Interviewer: The target is an ArsR/SmtB family transcription factor from Sneathiella, possibly just one domain of it: MDTVHIAQTLAELGHQTRLEIFRTLVKAGPAGLSIGDIGSKLGVPASTLGFHIKGLVSVGLISQEKQGRAVICRPELAALTTVIRNLEAECCSEMAVLETEKEEA

The starting minibinder is: SRERARREIVEEYSDAIKELLGEPLSDREVYNFREFLYEQIELRRESGEISEAEYRIYREVADEIIEEILRRRRRRQ

The predicted pose of the binder on its target:
């Protein structure tokens, strides 16, 4: 995973409304929620949520499925986990080496 | 008509338009709004709510609204 994608993903979550959307979907689980349901839970107009959700979709944090006229949003936890794991691997490689050296000593 | 299509979009999405004009958001959010509008118009066409001729009008009006938002944002810079 390259730095550009990581940066874009973090930038999307770095907005309060988009973070709240993502957390709401995580709490709702894999069945997901319509845009209207998200708006009701957050107290945010569905029209405003639309462009925020497209931002989250663009980096793969949310998927959408058409169900008739409704669009169901679901969280993509693997996408977030992958970003976090990538960052941890760079930092935790240094920490894991140090921890292994302590244990052997 | 184009005038009716413009009125419908502006009224339906007035909160989004106000946010895009008033908040320190980037043009990225404006382009994301364009993608959302296209999706909503497509859903109306697929359901039969609007005809192919109406679909083309709604798309053109949506593009005009997006360009107006971008123009107003540039004036604030």
């Amino acid at each position: 995973m390259d730095t550009v994608h990581i940066a874009q993903t973090l930038a999307e979550l770095g907005h309060q409304t988009r973070l709240e959307i993502f957390r709401t979907l995580v709490k709702a689980g894999p069945a997901g929620l319509s845009i209207g349901d998200i708006g009701s839970k957050l107290g945010v107009p569905a029209s405003t949520l639309g462009f925020h959700i497209k931002g989250l979709v663009s980096v793969g944090l949310i998927s959408q499925e058409k169900q008739g006229r409704a669009v169901i949003c679901r969280p993509e936890l693997a996408a977030l986990t992958t970003v976090i794991r990538n960052l941890e691997a760079e930092c935790c490689s240094e920490m894991a080496v140090l921890e292994t050296e302590k244990e052997e000593a | 008509s184009r005038e009716r299509a413009r009125r419908e979009i502006v009224e339906e999405y007035s909160d989004a338009i106000k946010e895009l004009l008033g908040e320190p958001l980037s043009d990225r959010e404006v382009y994301n709004f364009r993608e959302f509008l296209y999706e909503q118009i497509e859903l109306r066409r697929e359901s039969g709510e609007i005809s192919e001729a109406e679909y083309r009008i709604y798309r053109e009006v949506a593009d005009e609204i997006i360009e107006e938002i971008l123009r107003r944002r540039r004036r604030r810079q």

How does it sit?

Designer: These structures and binding effects all come from calculation, not experiment. The binder's first two helices and their connecting loop gather around target Phe51, which meets binder Ala16, Glu19, Leu20, Leu25, Glu29, Asn32 and Phe33. Binder Phe36 lies on target Gly50. Salt bridges join binder Arg28, Glu29, Glu39 and Glu46 to target Glu12, Arg18, Lys54 and Lys66, respectively.

Interviewer: Taking that as the reference, what does L20V do in the first helix?

Designer: It is predicted to diminish binding sharply. Valine still touches target Phe51, and binder Phe36 adds contact with target Ser47, so the contacts don't explain the drop. Perhaps a shorter, beta-branched residue supports the helix less well.

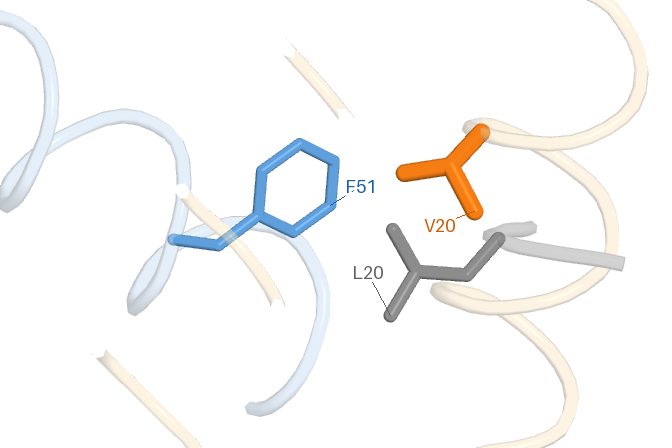
L20V beside target Phe51, with the old side chain gray, the new one orange and the target blue. Here and below, any dashes link polar atoms that lie close in one sampled model; the description keeps to bonds found in a majority of the models.

Interviewer: What about A16L+E29W+N32S, across both helices?

Designer: This variant is predicted to boost binding and becomes the reference. The pose shifts. Binder Trp29 replaces a salt bridge with packing against target His15 and Arg18, still touching Phe51. Leu16 and Ser32 keep target Phe51 but let go of Ser47 and Lys54, respectively. Binder Glu12 gains a backbone hydrogen bond to target Ser47, while binder Glu19 leaves target Phe51 and His52 for His15. Tryptophan's broad face may help, but no mutation can be credited alone.

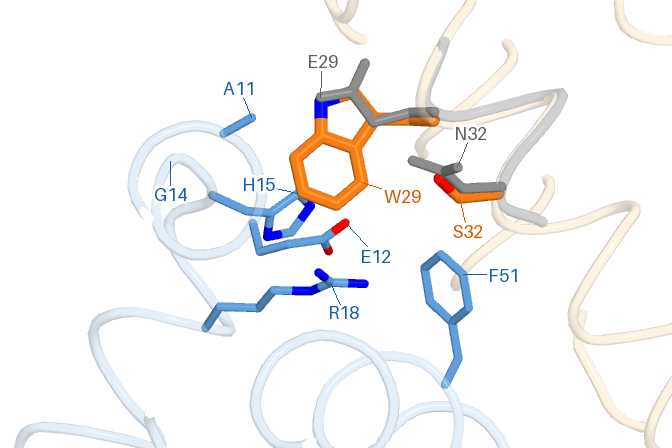
E29W and N32S near target His15, Arg18 and Phe51, with the old binder laid onto the new pose.

Interviewer: And Q40E, in the second helix?

Designer: Predicted binding diminishes, so Gln40 stays. Neither residue steadily touches the target. The effect may be indirect: binder Trp29 trades target Phe51 for Glu12, and binder Glu39 loses packing against target Lys54.

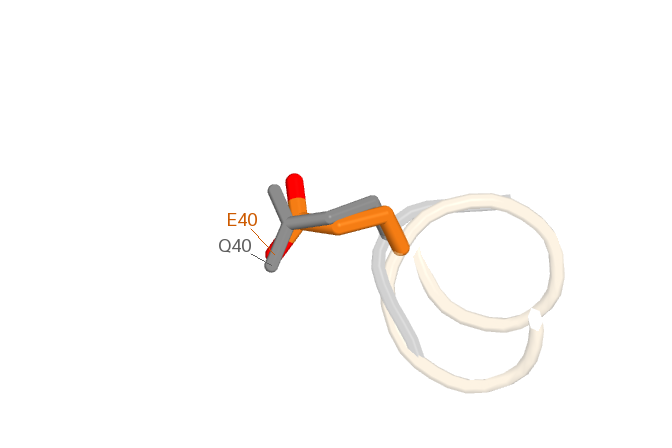
Q40E, with no target residue near enough to draw.

Interviewer: How does R28D+W29E+E39D fare?

Designer: It is predicted to diminish binding greatly, and no reliable pose emerges. It removes binder Trp29's packing surface, shortens the partner of target Lys54, and puts an acid where Arg28 pairs with target Glu12. Any of these could contribute.

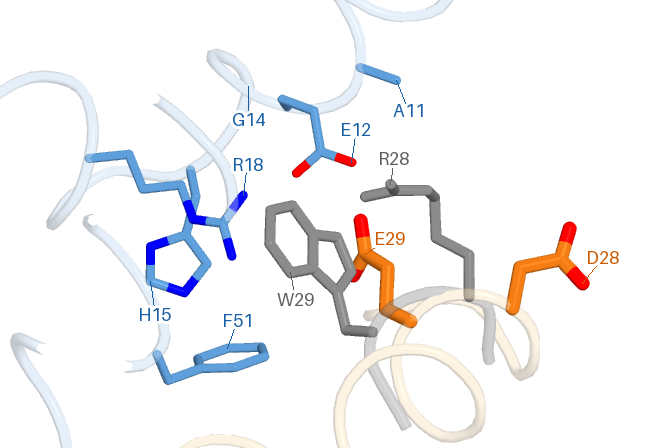
W29E and R28D near target Glu12, His15 and Arg18, with the variant laid onto the earlier pose.

Interviewer: What happens with L16F?

Designer: Modelled binding diminishes steeply, leaving the binder's placement uncertain. Binder Leu16 rests against target Phe51, in a space that may be too tight for a rigid aromatic ring.

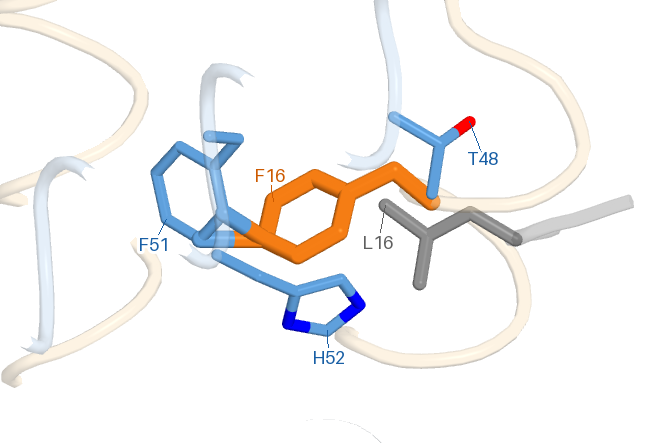
L16F beside target Thr48, Phe51 and His52.

Interviewer: And F36I?

Designer: It is predicted to diminish binding severely, again without a dependable pose. Binder Phe36 covers target Gly50, Phe51 and Lys54. Glycine leaves the helix backbone exposed, which plausibly suits a flat ring better than branched isoleucine.

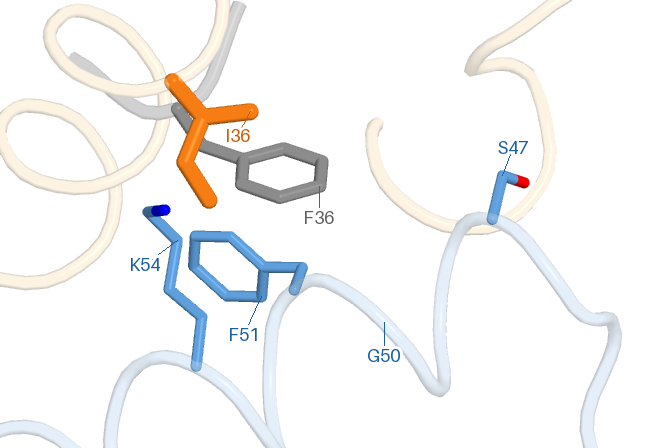
F36I near target Gly50, Phe51 and Lys54.

Interviewer: What does E19D do?

Designer: The prediction is diminished binding. Binder Glu19 hydrogen-bonds to target His15, whereas the shorter aspartate only grazes His15 and Thr17. That loss may not be the cause, since aspartate is also less comfortable in a helix.

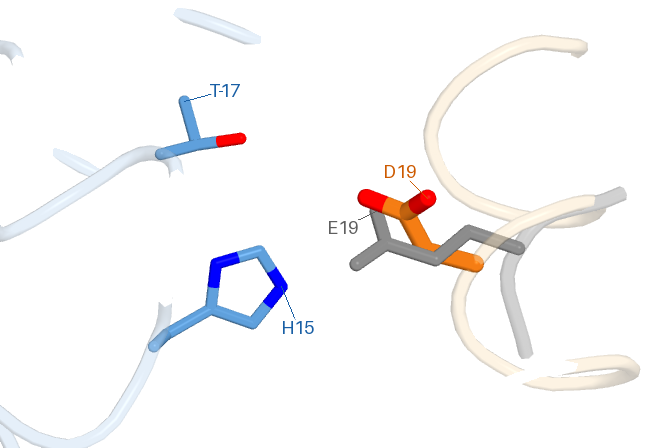
E19D beside target His15 and Thr17.

Interviewer: How about D15H, in the first helix?

Designer: It is predicted to boost binding, and joins the reference. Binder Asp15 only brushes target Pro45 and Thr48. Histidine packs against both, plus Val44, and hydrogen-bonds to Thr48. Binder Leu16 also gains packing and a backbone hydrogen bond with target Thr48, although Trp29 leaves target Phe51 and Glu19 switches from target His15 to Thr17. A polar ring seems suited to this partly greasy, partly polar patch.

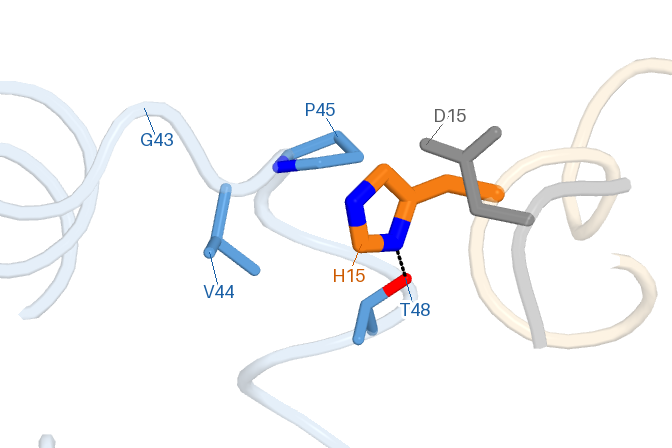
D15H against target Val44, Pro45 and Thr48.

Interviewer: What comes of F36E?

Designer: Computed binding diminishes. Binder Glu36 forms a salt bridge with target Lys54 and still touches Phe51, but uncovers Gly50. The charge pair apparently cannot replace the ring.

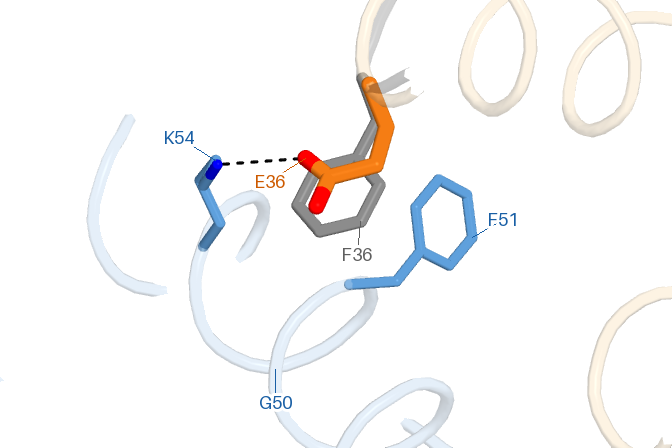
F36E near target Gly50, Phe51 and Lys54.

Interviewer: And K18E?

Designer: Predicted binding is essentially unchanged, and the reference keeps Lys18. Neither side chain makes lasting contact with the target, which probably explains why reversing this charge is tolerated.

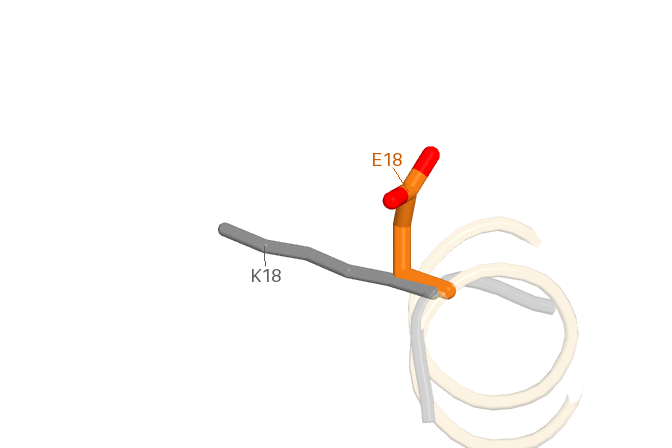
K18E, with no target residue within drawing range.

Interviewer: What about L16V?

Designer: This mutation is predicted to diminish binding. Valine still touches target Thr48 and Phe51, but the backbone hydrogen bond to Thr48 disappears. Taken with the phenylalanine result, this suggests leucine's size and shape seat the binder helix best.

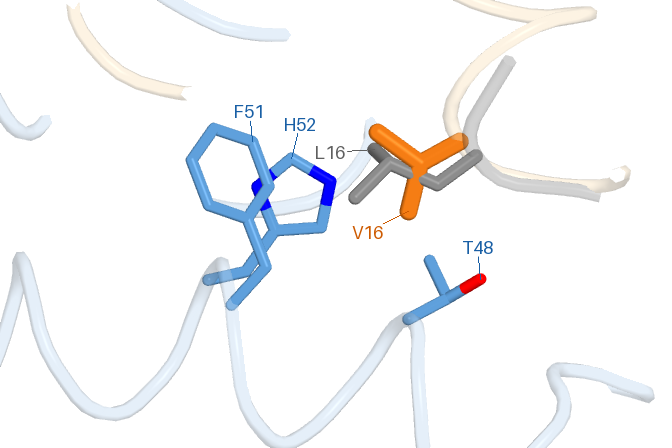
L16V beside target Thr48, Phe51 and His52.

Interviewer: How does L25N fare, in the loop?

Designer: It boosts predicted binding and is carried forward. Binder Leu25 leans on target His15, while asparagine has no steady target contact. Instead, binder Glu19 now packs against that histidine and binder Glu23 hydrogen-bonds to it. Removing the leucine may let these neighbours settle closer.

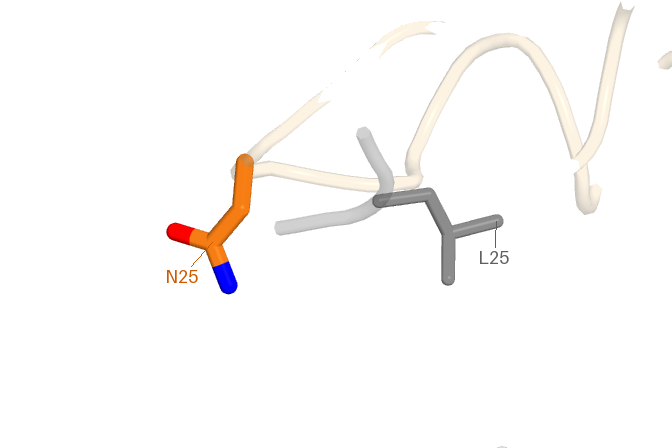
L25N, with the old binder laid onto the new pose and no target residue close enough to draw.

Interviewer: And E23L+F36Y+E39M?

Designer: Together they are predicted to diminish binding. Binder Leu23 cannot keep glutamate's hydrogen bond to target His15, though Glu19 picks one up. Met39 touches target Lys54 without a salt bridge, and Tyr36 retains phenylalanine's contacts. The individual costs can't be separated.

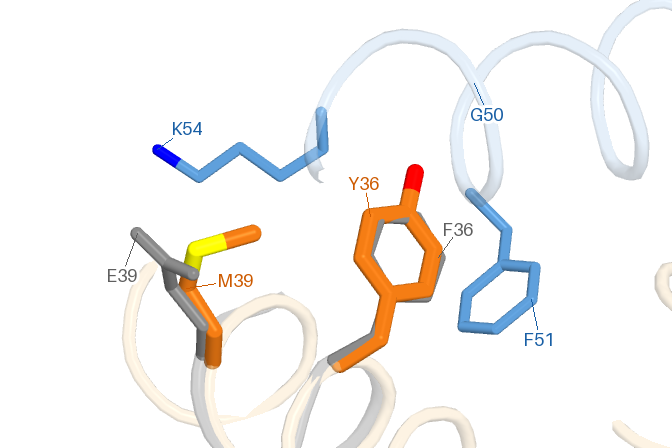
F36Y and E39M near target Gly50, Phe51 and Lys54.

Interviewer: What does H15M do on the binder?

Designer: Binding is expected to diminish. Methionine lies against target Val44 and Pro45 but gives up histidine's packing and hydrogen bond with Thr48. Binder Glu19 also stops packing against the target's His15. Greasy contact alone seems insufficient here.

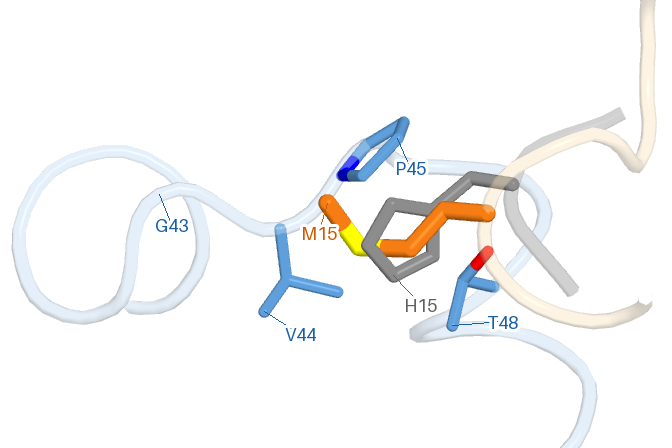
H15M beside target Val44, Pro45 and Thr48.

Interviewer: How about F36H?

Designer: Modelled binding holds about level, and Phe36 stays. Histidine keeps target Phe51 while losing Gly50 and Lys54. Covering Gly50 therefore looks dispensable; a flat ring against Phe51 may be what isoleucine and glutamate lack.

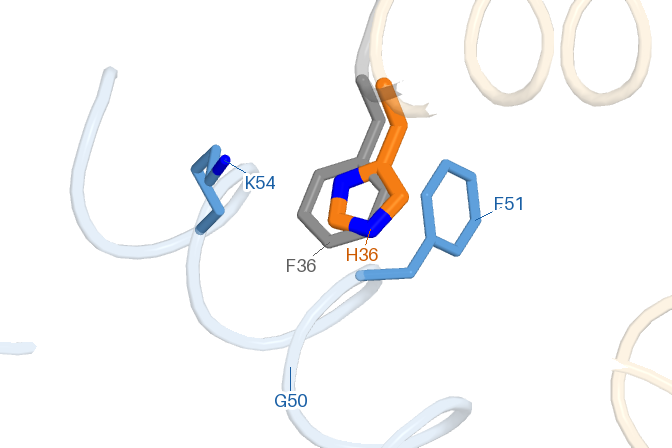
F36H near target Gly50, Phe51 and Lys54.

Interviewer: And E19T+R28M+F36H?

Designer: That combination is predicted to diminish binding heavily. Binder Thr19 loses glutamate's packing on target His15 and hydrogen bonds to Thr17 and His52. Met28 loses arginine's contact with target Ala11 and salt bridge to Glu12, and binder Glu12 stops packing on target Ser47. His36 again touches only target Phe51. Since F36H is neutral alone, suspicion falls on the other mutations or their combination.

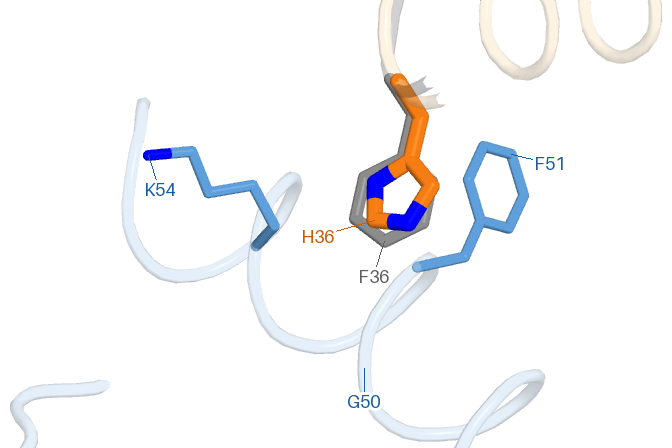
F36H within the combined variant, near target Gly50, Phe51 and Lys54.

Interviewer: What happens with E39I?

Designer: It makes no real difference to predicted binding, so Glu39 remains. Isoleucine still packs against target Lys54, suggesting the lost salt bridge contributes little.

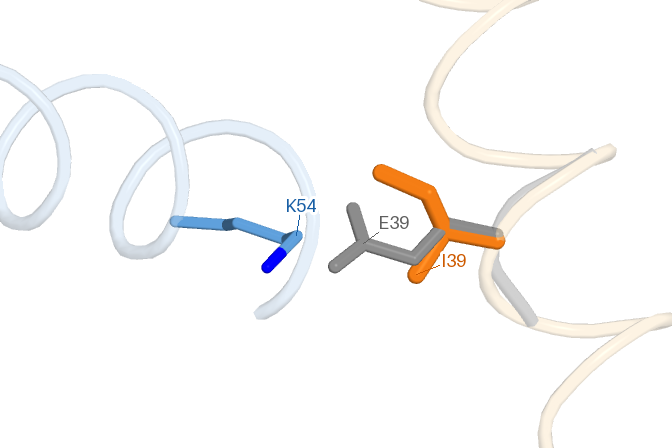
E39I beside target Lys54.

Interviewer: What about E19R+R28W+F36L?

Designer: Predicted binding diminishes drastically, with no trustworthy pose. The variant reverses the charge at binder position 19, removes the partner of target Glu12, and takes away the ring over target Phe51. Which matters most is unresolved.

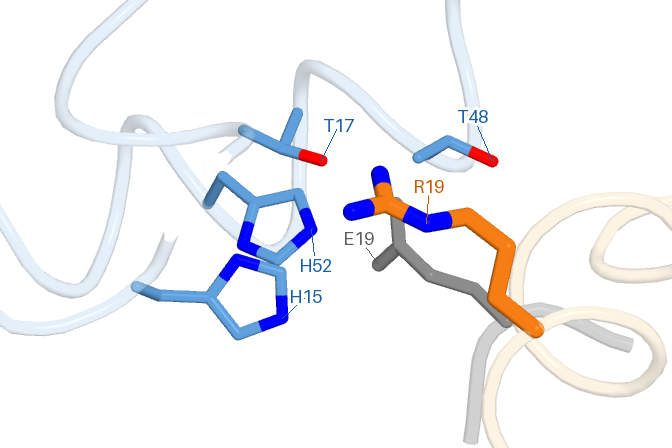
E19R near target His15, Thr17 and His52, with the variant laid onto the earlier pose.

Interviewer: And E19K?

Designer: Binding is predicted to stay much the same, and Glu19 is retained. Lysine drops the steady contacts with target His15, Thr17 and His52, so those look optional. Aspartate's earlier penalty may instead reflect helix preference, as lysine and glutamate both suit helices.

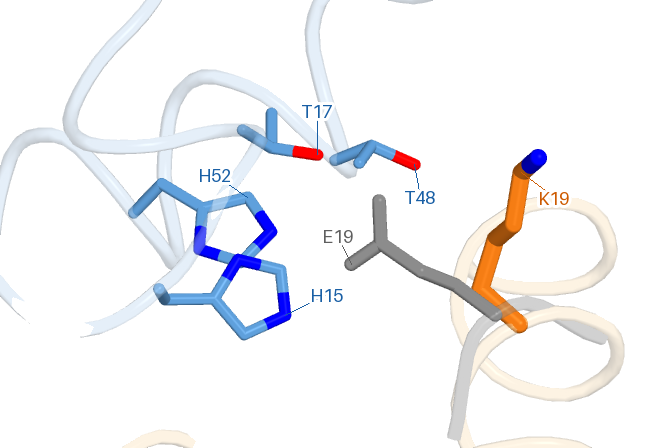
E19K near target His15, Thr17 and His52.

Interviewer: Which design comes out best overall?

Designer: The one carrying D15H+A16L+L25N+E29W+N32S, with a confidently modelled interface and far better predicted binding than the start: SRERARREIVEEYSHLIKELLGEPNSDRWVYSFREFLYEQIELRRESGEISEAEYRIYREVADEIIEEILRRRRRRQ

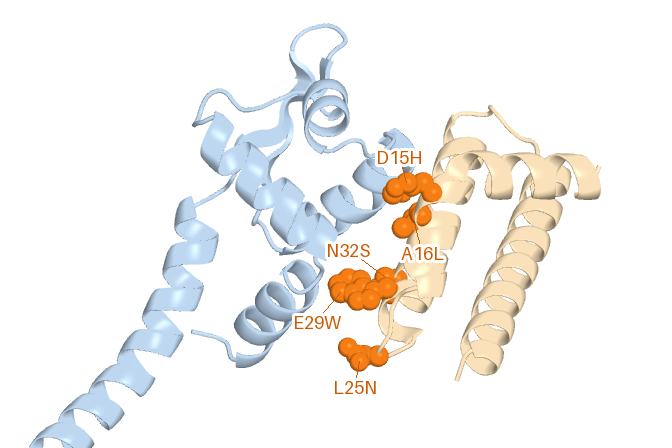
The final complex, with the target pale blue, the binder pale orange and side chains changed from the start as orange spheres.

Interviewer: So what does this target want from a binder?

Designer: The predictions favor close packing around target Phe51, supplied by binder Leu16, Ser32, Phe33 and a flat ring at 36, either phenylalanine or histidine. They favor histidine at binder 15, reaching target Pro45 and Thr48, and asparagine over leucine at loop position 25. Binder Trp29, spread over target Glu12, Gly14, His15 and Arg18, and Arg28, paired with target Glu12, look worth keeping, though neither is changed in isolation.

Binder positions 18, 19 and 39 are more forgiving, accepting glutamate, lysine and isoleucine, respectively. The predictions argue against valine at 16 or 20, phenylalanine at 16, methionine at 15, aspartate at 19, glutamate at 40, and isoleucine or glutamate at 36. Around target Phe51, fitting the shape appears to matter more than adding a salt bridge.